The binder covers a patch where a short strand, neighbouring loops and one face of a helix meet on its target, a DUF7455 domain-containing protein from unclassified Caudoviricetes. The loops carry acidic side chains, while the strand and helix offer leucines, tyrosines and basic residues.

Target sequence: MEPVVAEPEVEATEERPLSNRLNHSDRCDACGAQAFVWATMPNAKEGLRYCSHHFNKYEAKLREYAIDIVDERYKINLKASASSPD

Starting nanobody: QVQLQESGGGLVQAGGSLRLSCAASGGDLIDYTMAWFRQAPGKAREFAAGISPNGRSTDYEDSVKGRFTISRDNAKNTMYLQMNSLKPEDTAVYYCAAFALPISASRLRRFPFNYWGKGTQVTVSS

A model of the two together, with the target as the first chain:
Amino acid sequence: MEPVVAEPEVEATEERPLSNRLNHSDRCDACGAQAFVWATMPNAKEGLRYCSHHFNKYEAKLREYAIDIVDERYKINLKASASSPD
Amino acid sequence: QVQLQESGGGLVQAGGSLRLSCAASGGDLIDYTMAWFRQAPGKAREFAAGISPNGRSTDYEDSVKGRFTISRDNAKNTMYLQMNSLKPEDTAVYYCAAFALPISASRLRRFPFNYWGKGTQVTVSS
């Protein structure tokens, strides 16, 4: 019998890929800016989406109500990096 | 804990006007998205109008557009529905609904609001 915890083989040194479900067409439900966070709500077919500013403002309520939160705010920093390819 | 109370319903002749109010207690609704739904006898409850937390974005069901105006006064913790040019088809129980986060106007129609008033009857006679 071999252990099924082969995932500890951390020689796969890469973390699981970060979420990439949102794009420029996803708009903040509060202001219409590009959304970087998606919250799945109970009994809602579509989740709520927020830009970084409004996610920060509503984070406590969102974490209380949402059944899942997909946070892609890392993408804001990647855009800053990509503008300096050196 | 937030409680919603509708008022202003009643009997009115076709072509007349009514103004509904929805007052909130037990909490401040300043960041809440709010809406009016209505339910005619024997029919499913349907969206009538919705309004963003700051009052600047609104949406209306097509059959009421141009006749109904939703508004809110956050200082009074109250939402309104001005109903003009009323038709017999507008006869329904009107419900106030609220949700504790912003929802864009285009998504209000199918959103499952979680705070509801008890409803107020509007009857439009021919």

Every structure here is a computed model, and every outcome a prediction rather than a measurement. Each trial mutates the incumbent, the best binder so far. Binder positions 31 and 32 lie in CDR1, the first binding loop, and the other mutated positions in CDR3, the third. Numbering runs sequentially along each chain.

Trial 1. Do tryptophan in place of Phe99, lysine in place of Ile103 and isoleucine in place of Ser104 raise binding? Phe99 rests on target Met41 and Leu48, Ile103 shares that leucine, and Ser104 hydrogen-bonds to target Asp29.

Prediction: They don't; they lower it sharply. No reliable complex emerges. A charge beside leucine and the loss of serine's hydroxyl are plausible causes.

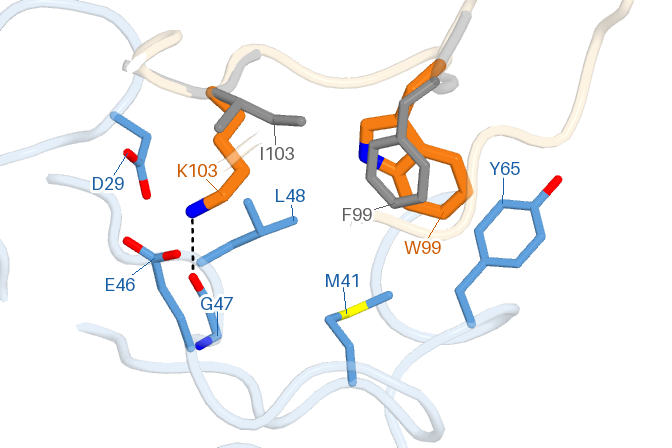
Lysine in place of Ile103 and tryptophan in place of Phe99, with old side chains gray, new ones orange, and target residues including Met41 and Leu48 blue. Each close-up shows one of several predicted models, with close polar atoms joined by dashes; the discussion ignores those that don't recur across predictions.

Trial 2. What is expected from leucine in place of both Ile103 and Pro112? Ile103 touches target Leu48, and Pro112 lies against target Asn43 and Ala44.

Prediction: Probably greatly diminished binding. The binder's placement becomes uncertain. Both sites stay hydrophobic, so isoleucine's shape or proline's rigidity may matter.

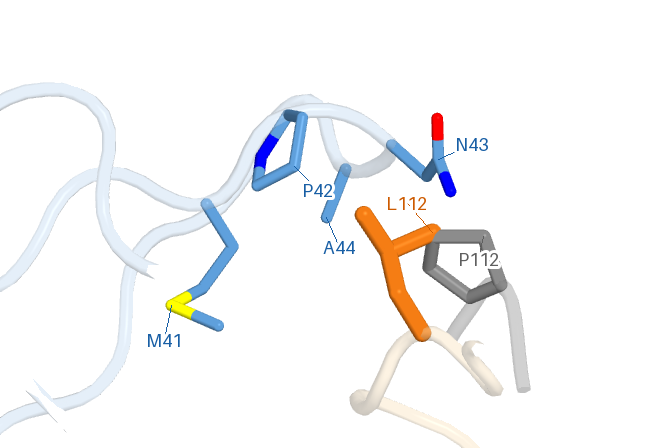
Leucine in place of Pro112, beside target Asn43 and Ala44.

Trial 3. Do leucine in place of Phe99, valine in place of both Ala100 and Ile103, and arginine in place of Ser104 improve, impair or maintain binding? Ala100 meets target Lys61 and Tyr65; the others cover target Met41, Leu48 and Asp29.

Prediction: They likely impair it severely. With no dependable bound structure, contacts cannot identify the cause.

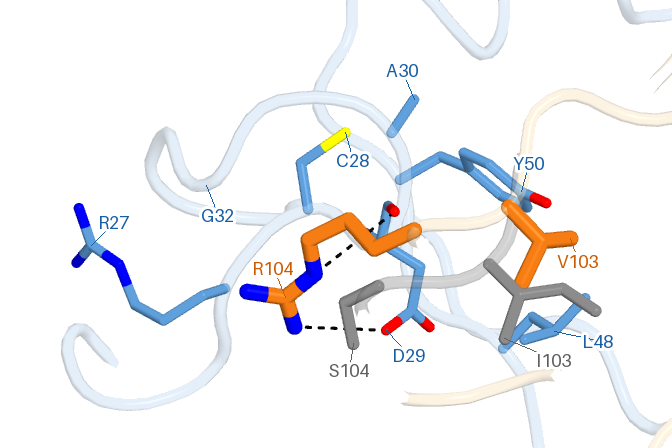
Arginine in place of Ser104 and valine in place of Ile103, near target Asp29 and Leu48.

Trial 4. Do lysine in place of Arg107 and glutamine in place of Asn114 weaken or strengthen the grip? Arg107 forms salt bridges with target Asp29 and Glu46; Asn114 grazes target Tyr65.

Prediction: They strengthen it greatly, and both carry forward. Lys107 keeps the bridge to target Asp29 and a hydrogen bond to target Gly47's backbone, and now rests against Glu46 without bridging it. Gln114 settles on target Tyr65, perhaps through its longer reach. Binder Asp31 also pairs with target Lys57. Neither mutation can be credited alone.

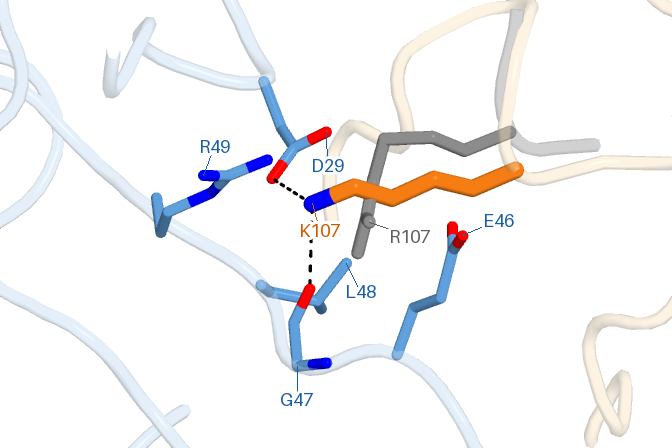
Lysine in place of Arg107, among target Asp29, Glu46, Gly47 and Arg49.

Trial 5. Is binding worse with arginine in place of both Ser104 and Lys107, and asparagine in place of both Pro112 and Gln114? The first pair holds target Asp29; the second touches target Asn43, Ala44 and Tyr65.

Prediction: Yes, much worse. Arg104 touches target Asp29 without serine's hydrogen bonds, and Arg107 lacks the bond to target Gly47. Asn112 gains a backbone bond with target Asn43 and Asn114 stays on target Tyr65, apparently too little to compensate.

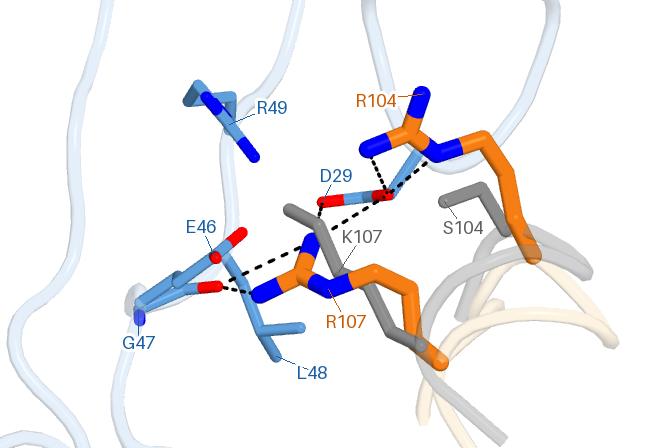
Arginine in place of both Lys107 and Ser104, near target Asp29 and Gly47.

Trial 6. Do lysine in place of Pro102, arginine in place of both Ser104 and Lys107, and threonine in place of Phe111 strengthen the hold? Pro102 sits on target Ala30, Tyr50 and Tyr58, the next two hold target Asp29, and Phe111 covers target Met41, Ala44 and Leu48.

Prediction: No, binding gets far weaker. Both arginines engage target Asp29, but Lys102 only skims the surface and Thr111 makes no lasting contact. Lost hydrophobic packing probably outweighs the polar gains.

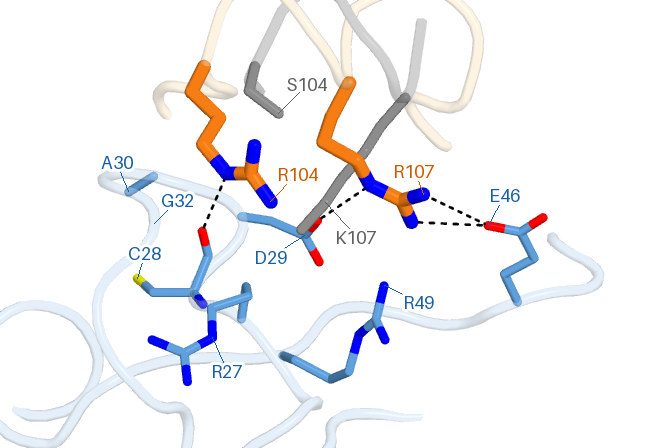
Arginine in place of both Ser104 and Lys107 near target Asp29 and Glu46, with the old binder overlaid on the new pose.

Trial 7. Do histidine in place of Tyr32 and tyrosine in place of both Phe99 and Phe111 raise binding? Tyr32 brushes target Lys61, and both phenylalanines contact target Met41 and Leu48.

Prediction: They do, and all three join the incumbent. His32 and Tyr99 touch the target only lightly, while Tyr111 lies on target Ala44, Glu46 and Leu48 and hydrogen-bonds to the glutamate's backbone. That added hydroxyl may help, though it is not tested alone.

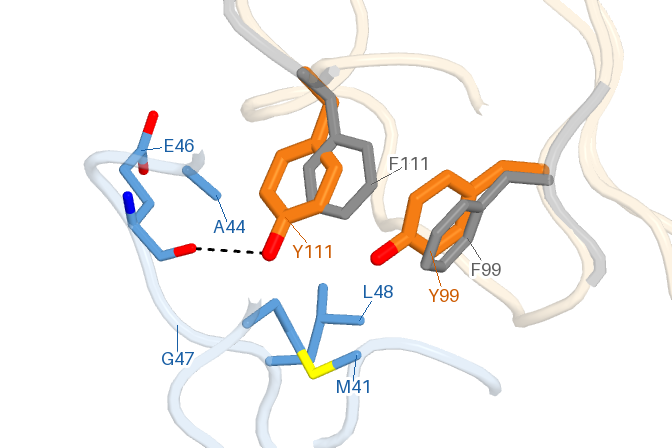
Tyrosine in place of both Phe111 and Phe99, near target Met41, Glu46 and Leu48.

Trial 8. What is expected from tyrosine in place of His32 and serine in place of Tyr99? His32 grazes target Lys61, and Tyr99 skims target Met41 and Leu48.

Prediction: Probably much diminished binding. Tyr32 remains marginal and Ser99 loses touch. Binder Ala100 and Tyr111 lose their hydrogen bonds to target Lys61 and Glu46, respectively. Since earlier incumbents carry Tyr32, suspicion falls on removing the ring at 99, which may brace the loop.

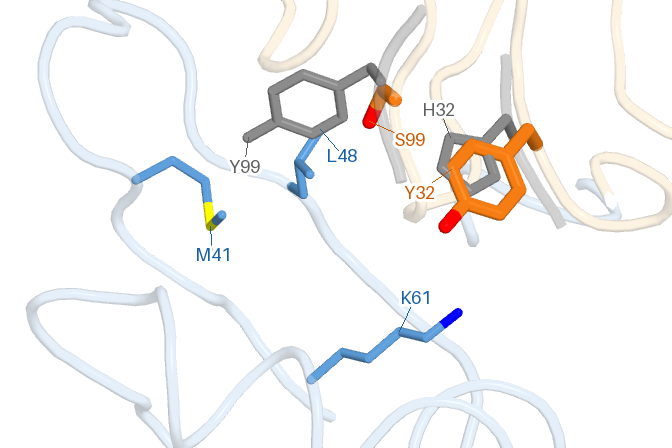
Serine in place of Tyr99 and tyrosine in place of His32, with target Met41, Leu48 and Lys61.

Trial 9. Do tryptophan in place of Tyr99, serine in place of Arg110, phenylalanine in place of Pro112 and arginine in place of Tyr115 improve, impair or maintain binding? Of these, only Pro112 makes firm contact, with target Asn43 and Ala44.

Prediction: They likely impair it badly. Trp99 reaches target Met41 and Tyr65, Phe112 holds target Asn43, and Ser110 and Arg115 make little or no contact. Binder Leu101 leaves target Leu48, suggesting that the bulkier rings distort the loop.

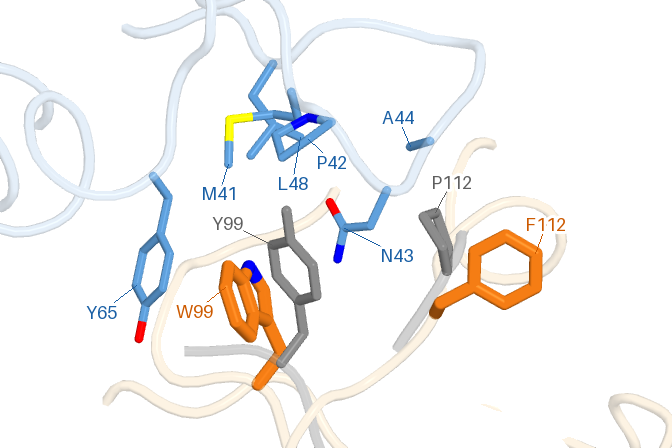
Phenylalanine in place of Pro112 and tryptophan in place of Tyr99, near target Met41, Asn43 and Tyr65.

Trial 10. Do glutamine in place of Asp31, valine in place of Ile103 and isoleucine in place of Lys107 weaken or strengthen the grip? Their present target partners include Tyr58, Leu48 and Asp29, respectively.

Prediction: They weaken it greatly. No convincing arrangement is found. Isoleucine cannot supply lysine's salt bridge, and valine may fill the space beside target Leu48 poorly.

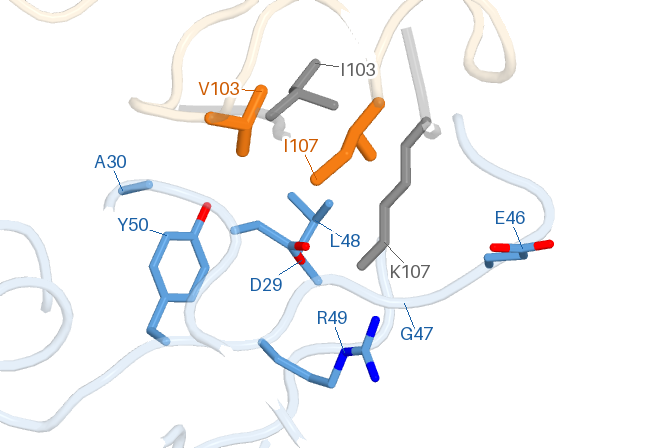
Isoleucine in place of Lys107 and valine in place of Ile103, near target Asp29, Glu46 and Leu48.

Trial 11. Is binding worse with tyrosine in place of His32, glutamine in place of Ala100, phenylalanine in place of Leu101 and tryptophan in place of Pro102? The first two meet target Lys61; Leu101 touches target Leu48, Tyr58, Lys61 and Leu62; Pro102 touches target Ala30, Tyr50 and Tyr58.

Prediction: No, it is better, and all four carry forward. Phe101 trades target Leu48 for Met41 and Tyr65. Trp102 reaches target Asp29 and makes backbone hydrogen bonds to target Tyr50 and Tyr58. Tyr32 and Gln100 make little or no contact. The larger rings may fill this surface well enough to offset binder Ser104's lost backbone bonds.

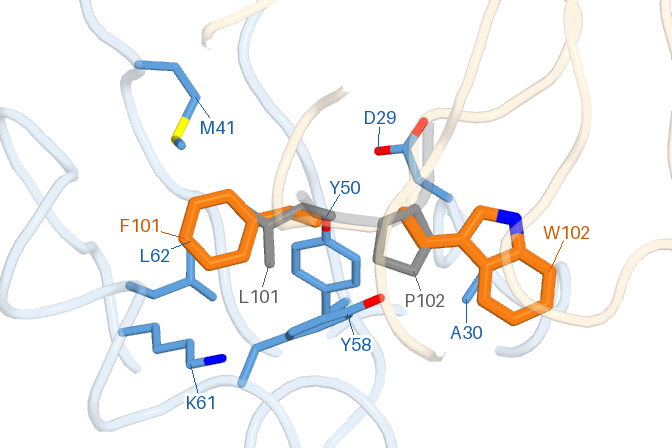
Phenylalanine in place of Leu101 and tryptophan in place of Pro102, among target Met41, Tyr50, Tyr58 and Leu62.

Trial 12. Do tyrosine in place of Asp31 and tryptophan in place of Tyr111 strengthen the hold? Asp31 engages target Lys57 and Tyr58; Tyr111 covers target Met41, Ala44, Glu46 and Leu48.

Prediction: No, binding stays roughly where it was, and the incumbent remains. Tyr31 keeps target Tyr58 but loses the Lys57 salt bridge. Trp111 covers the same patch without tyrosine's hydrogen bond. Packing may matter more here than either polar link.

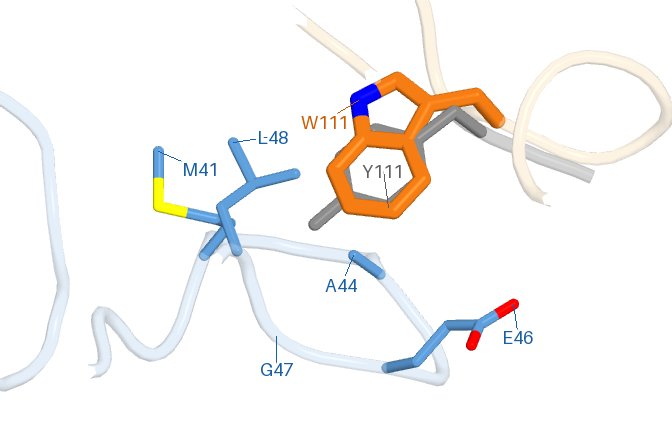
Tryptophan in place of Tyr111, against target Met41, Ala44, Glu46 and Leu48.

Trial 13. Do tryptophan in place of Tyr99, methionine in place of Trp102 and leucine in place of Gln114 raise binding? Tyr99 touches target Met41 and Tyr65, Gln114 shares that tyrosine, and Trp102 spans target Asp29, Ala30 and Tyr58.

Prediction: They don't; they lower it substantially. Trp99 and Leu114 keep the same partners, but Met102 loses target Asp29, and binder Asp31 leaves target Tyr58. Flexible methionine may be a poor substitute for a broad ring, although these small shifts hardly explain the whole drop.

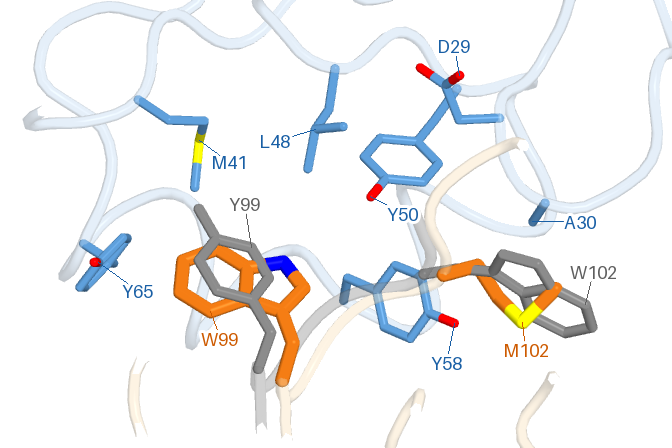
Methionine in place of Trp102 and tryptophan in place of Tyr99, near target Asp29, Met41 and Tyr58.

Trial 14. What is expected from lysine in place of Arg110 and asparagine in place of Tyr111? Arg110 forms a salt bridge with target Glu46; Tyr111 covers that residue and target Met41, Ala44 and Leu48.

Prediction: Probably sharply diminished binding. Lys110 keeps the bridge and Asn111 the hydrogen bond to target Glu46, but asparagine abandons target Met41 and Leu48. Polar links apparently cannot replace the ring.

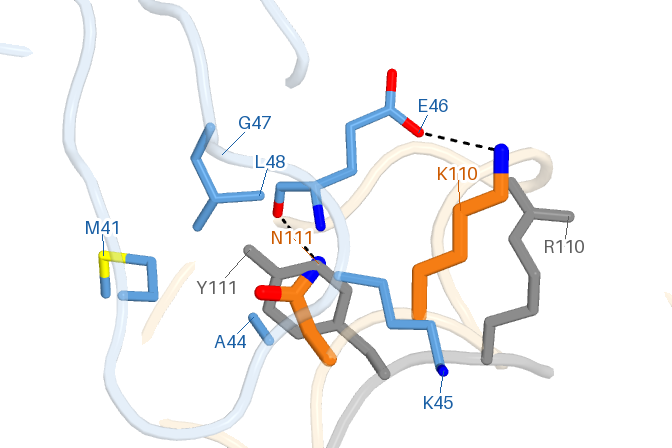
Asparagine in place of Tyr111 and lysine in place of Arg110, near target Ala44, Glu46 and Leu48.

Trial 15. Do lysine in place of Arg110 and tryptophan in place of Tyr111 improve, impair or maintain binding? Again, both old residues engage target Glu46, with Tyr111 covering the adjoining hydrophobic patch.

Prediction: They likely maintain it, so the incumbent stands. Lys110 has no stable partner, while Trp111 preserves the packing. Only position 111 differs from trial 14, tying that loss to asparagine and suggesting that the salt bridge at 110 is dispensable.

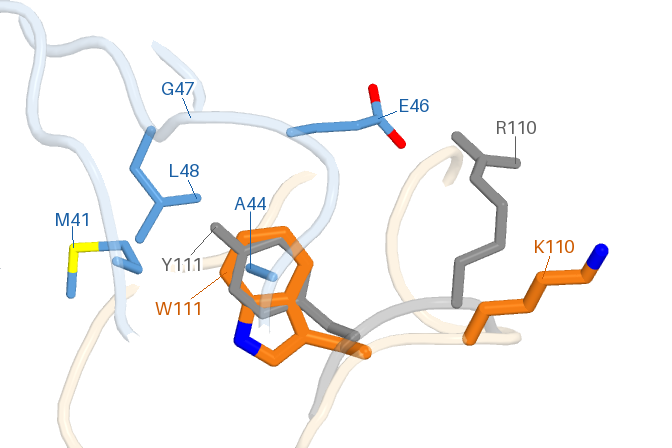
Tryptophan in place of Tyr111 and lysine in place of Arg110, near target Met41, Glu46 and Leu48.

Trial 16. Do leucine in place of Phe101, asparagine in place of both Ile103 and Arg110, and histidine in place of Ser104 weaken or strengthen the grip? Phe101 lies along the target helix; the others meet target Leu48, Glu46 and Asp29, respectively.

Prediction: They weaken it greatly. The complex is too uncertain for new contacts to be read. A polar group facing target Leu48 and extra bulk beside target Asp29 could both contribute.

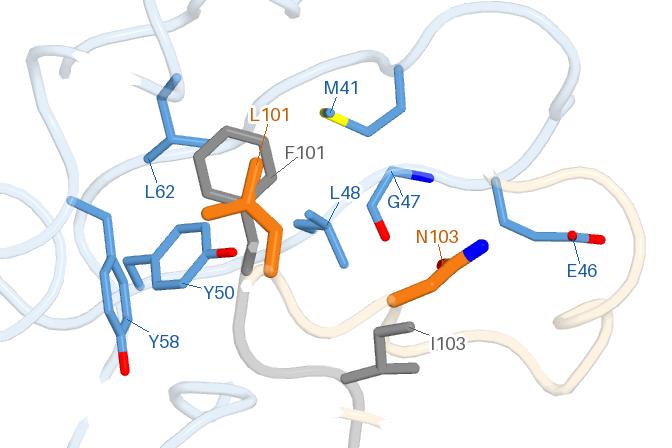
Leucine in place of Phe101 and asparagine in place of Ile103, near target Leu48, Tyr58 and Leu62.

The best design comes from trial 11 and is predicted to bind far better than the start. It differs by Tyr99, Gln100, Phe101, Trp102, Lys107, Tyr111 and Gln114.

Final sequence: QVQLQESGGGLVQAGGSLRLSCAASGGDLIDYTMAWFRQAPGKAREFAAGISPNGRSTDYEDSVKGRFTISRDNAKNTMYLQMNSLKPEDTAVYYCAAYQFWISASKLRRYPFQYWGKGTQVTVSS

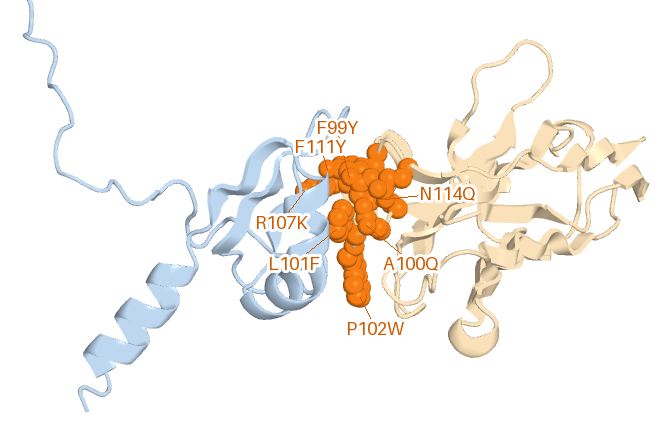
The whole final complex, with the target pale blue, the binder pale orange and side chains that differ from the start as orange spheres.

The predictions favor a CDR3 that lays aromatic rings across this target's hydrophobic surface: Phe101 against the helix and target Met41, Trp102 between target Ala30 and Tyr58, and tyrosine or tryptophan at 111 over target Met41 and Leu48. Tyrosine or phenylalanine suits binder position 99. At target Asp29, they favor a small hydrogen-bonding serine at 104 and a positive lysine at 107. Binder Pro112 and Gln114 cover the edges, while positions 31 and 110 tolerate some change.

They disfavor small polar residues at 99 or 111, tryptophan at 99, bulky residues at 104 and replacing Pro112. Every variant that alters Ile103, even conservatively, lacks a reliable modelled complex. These mutations all come with others, so individual blame is mostly inferred, but keeping isoleucine against target Leu48 is the choice the predictions support.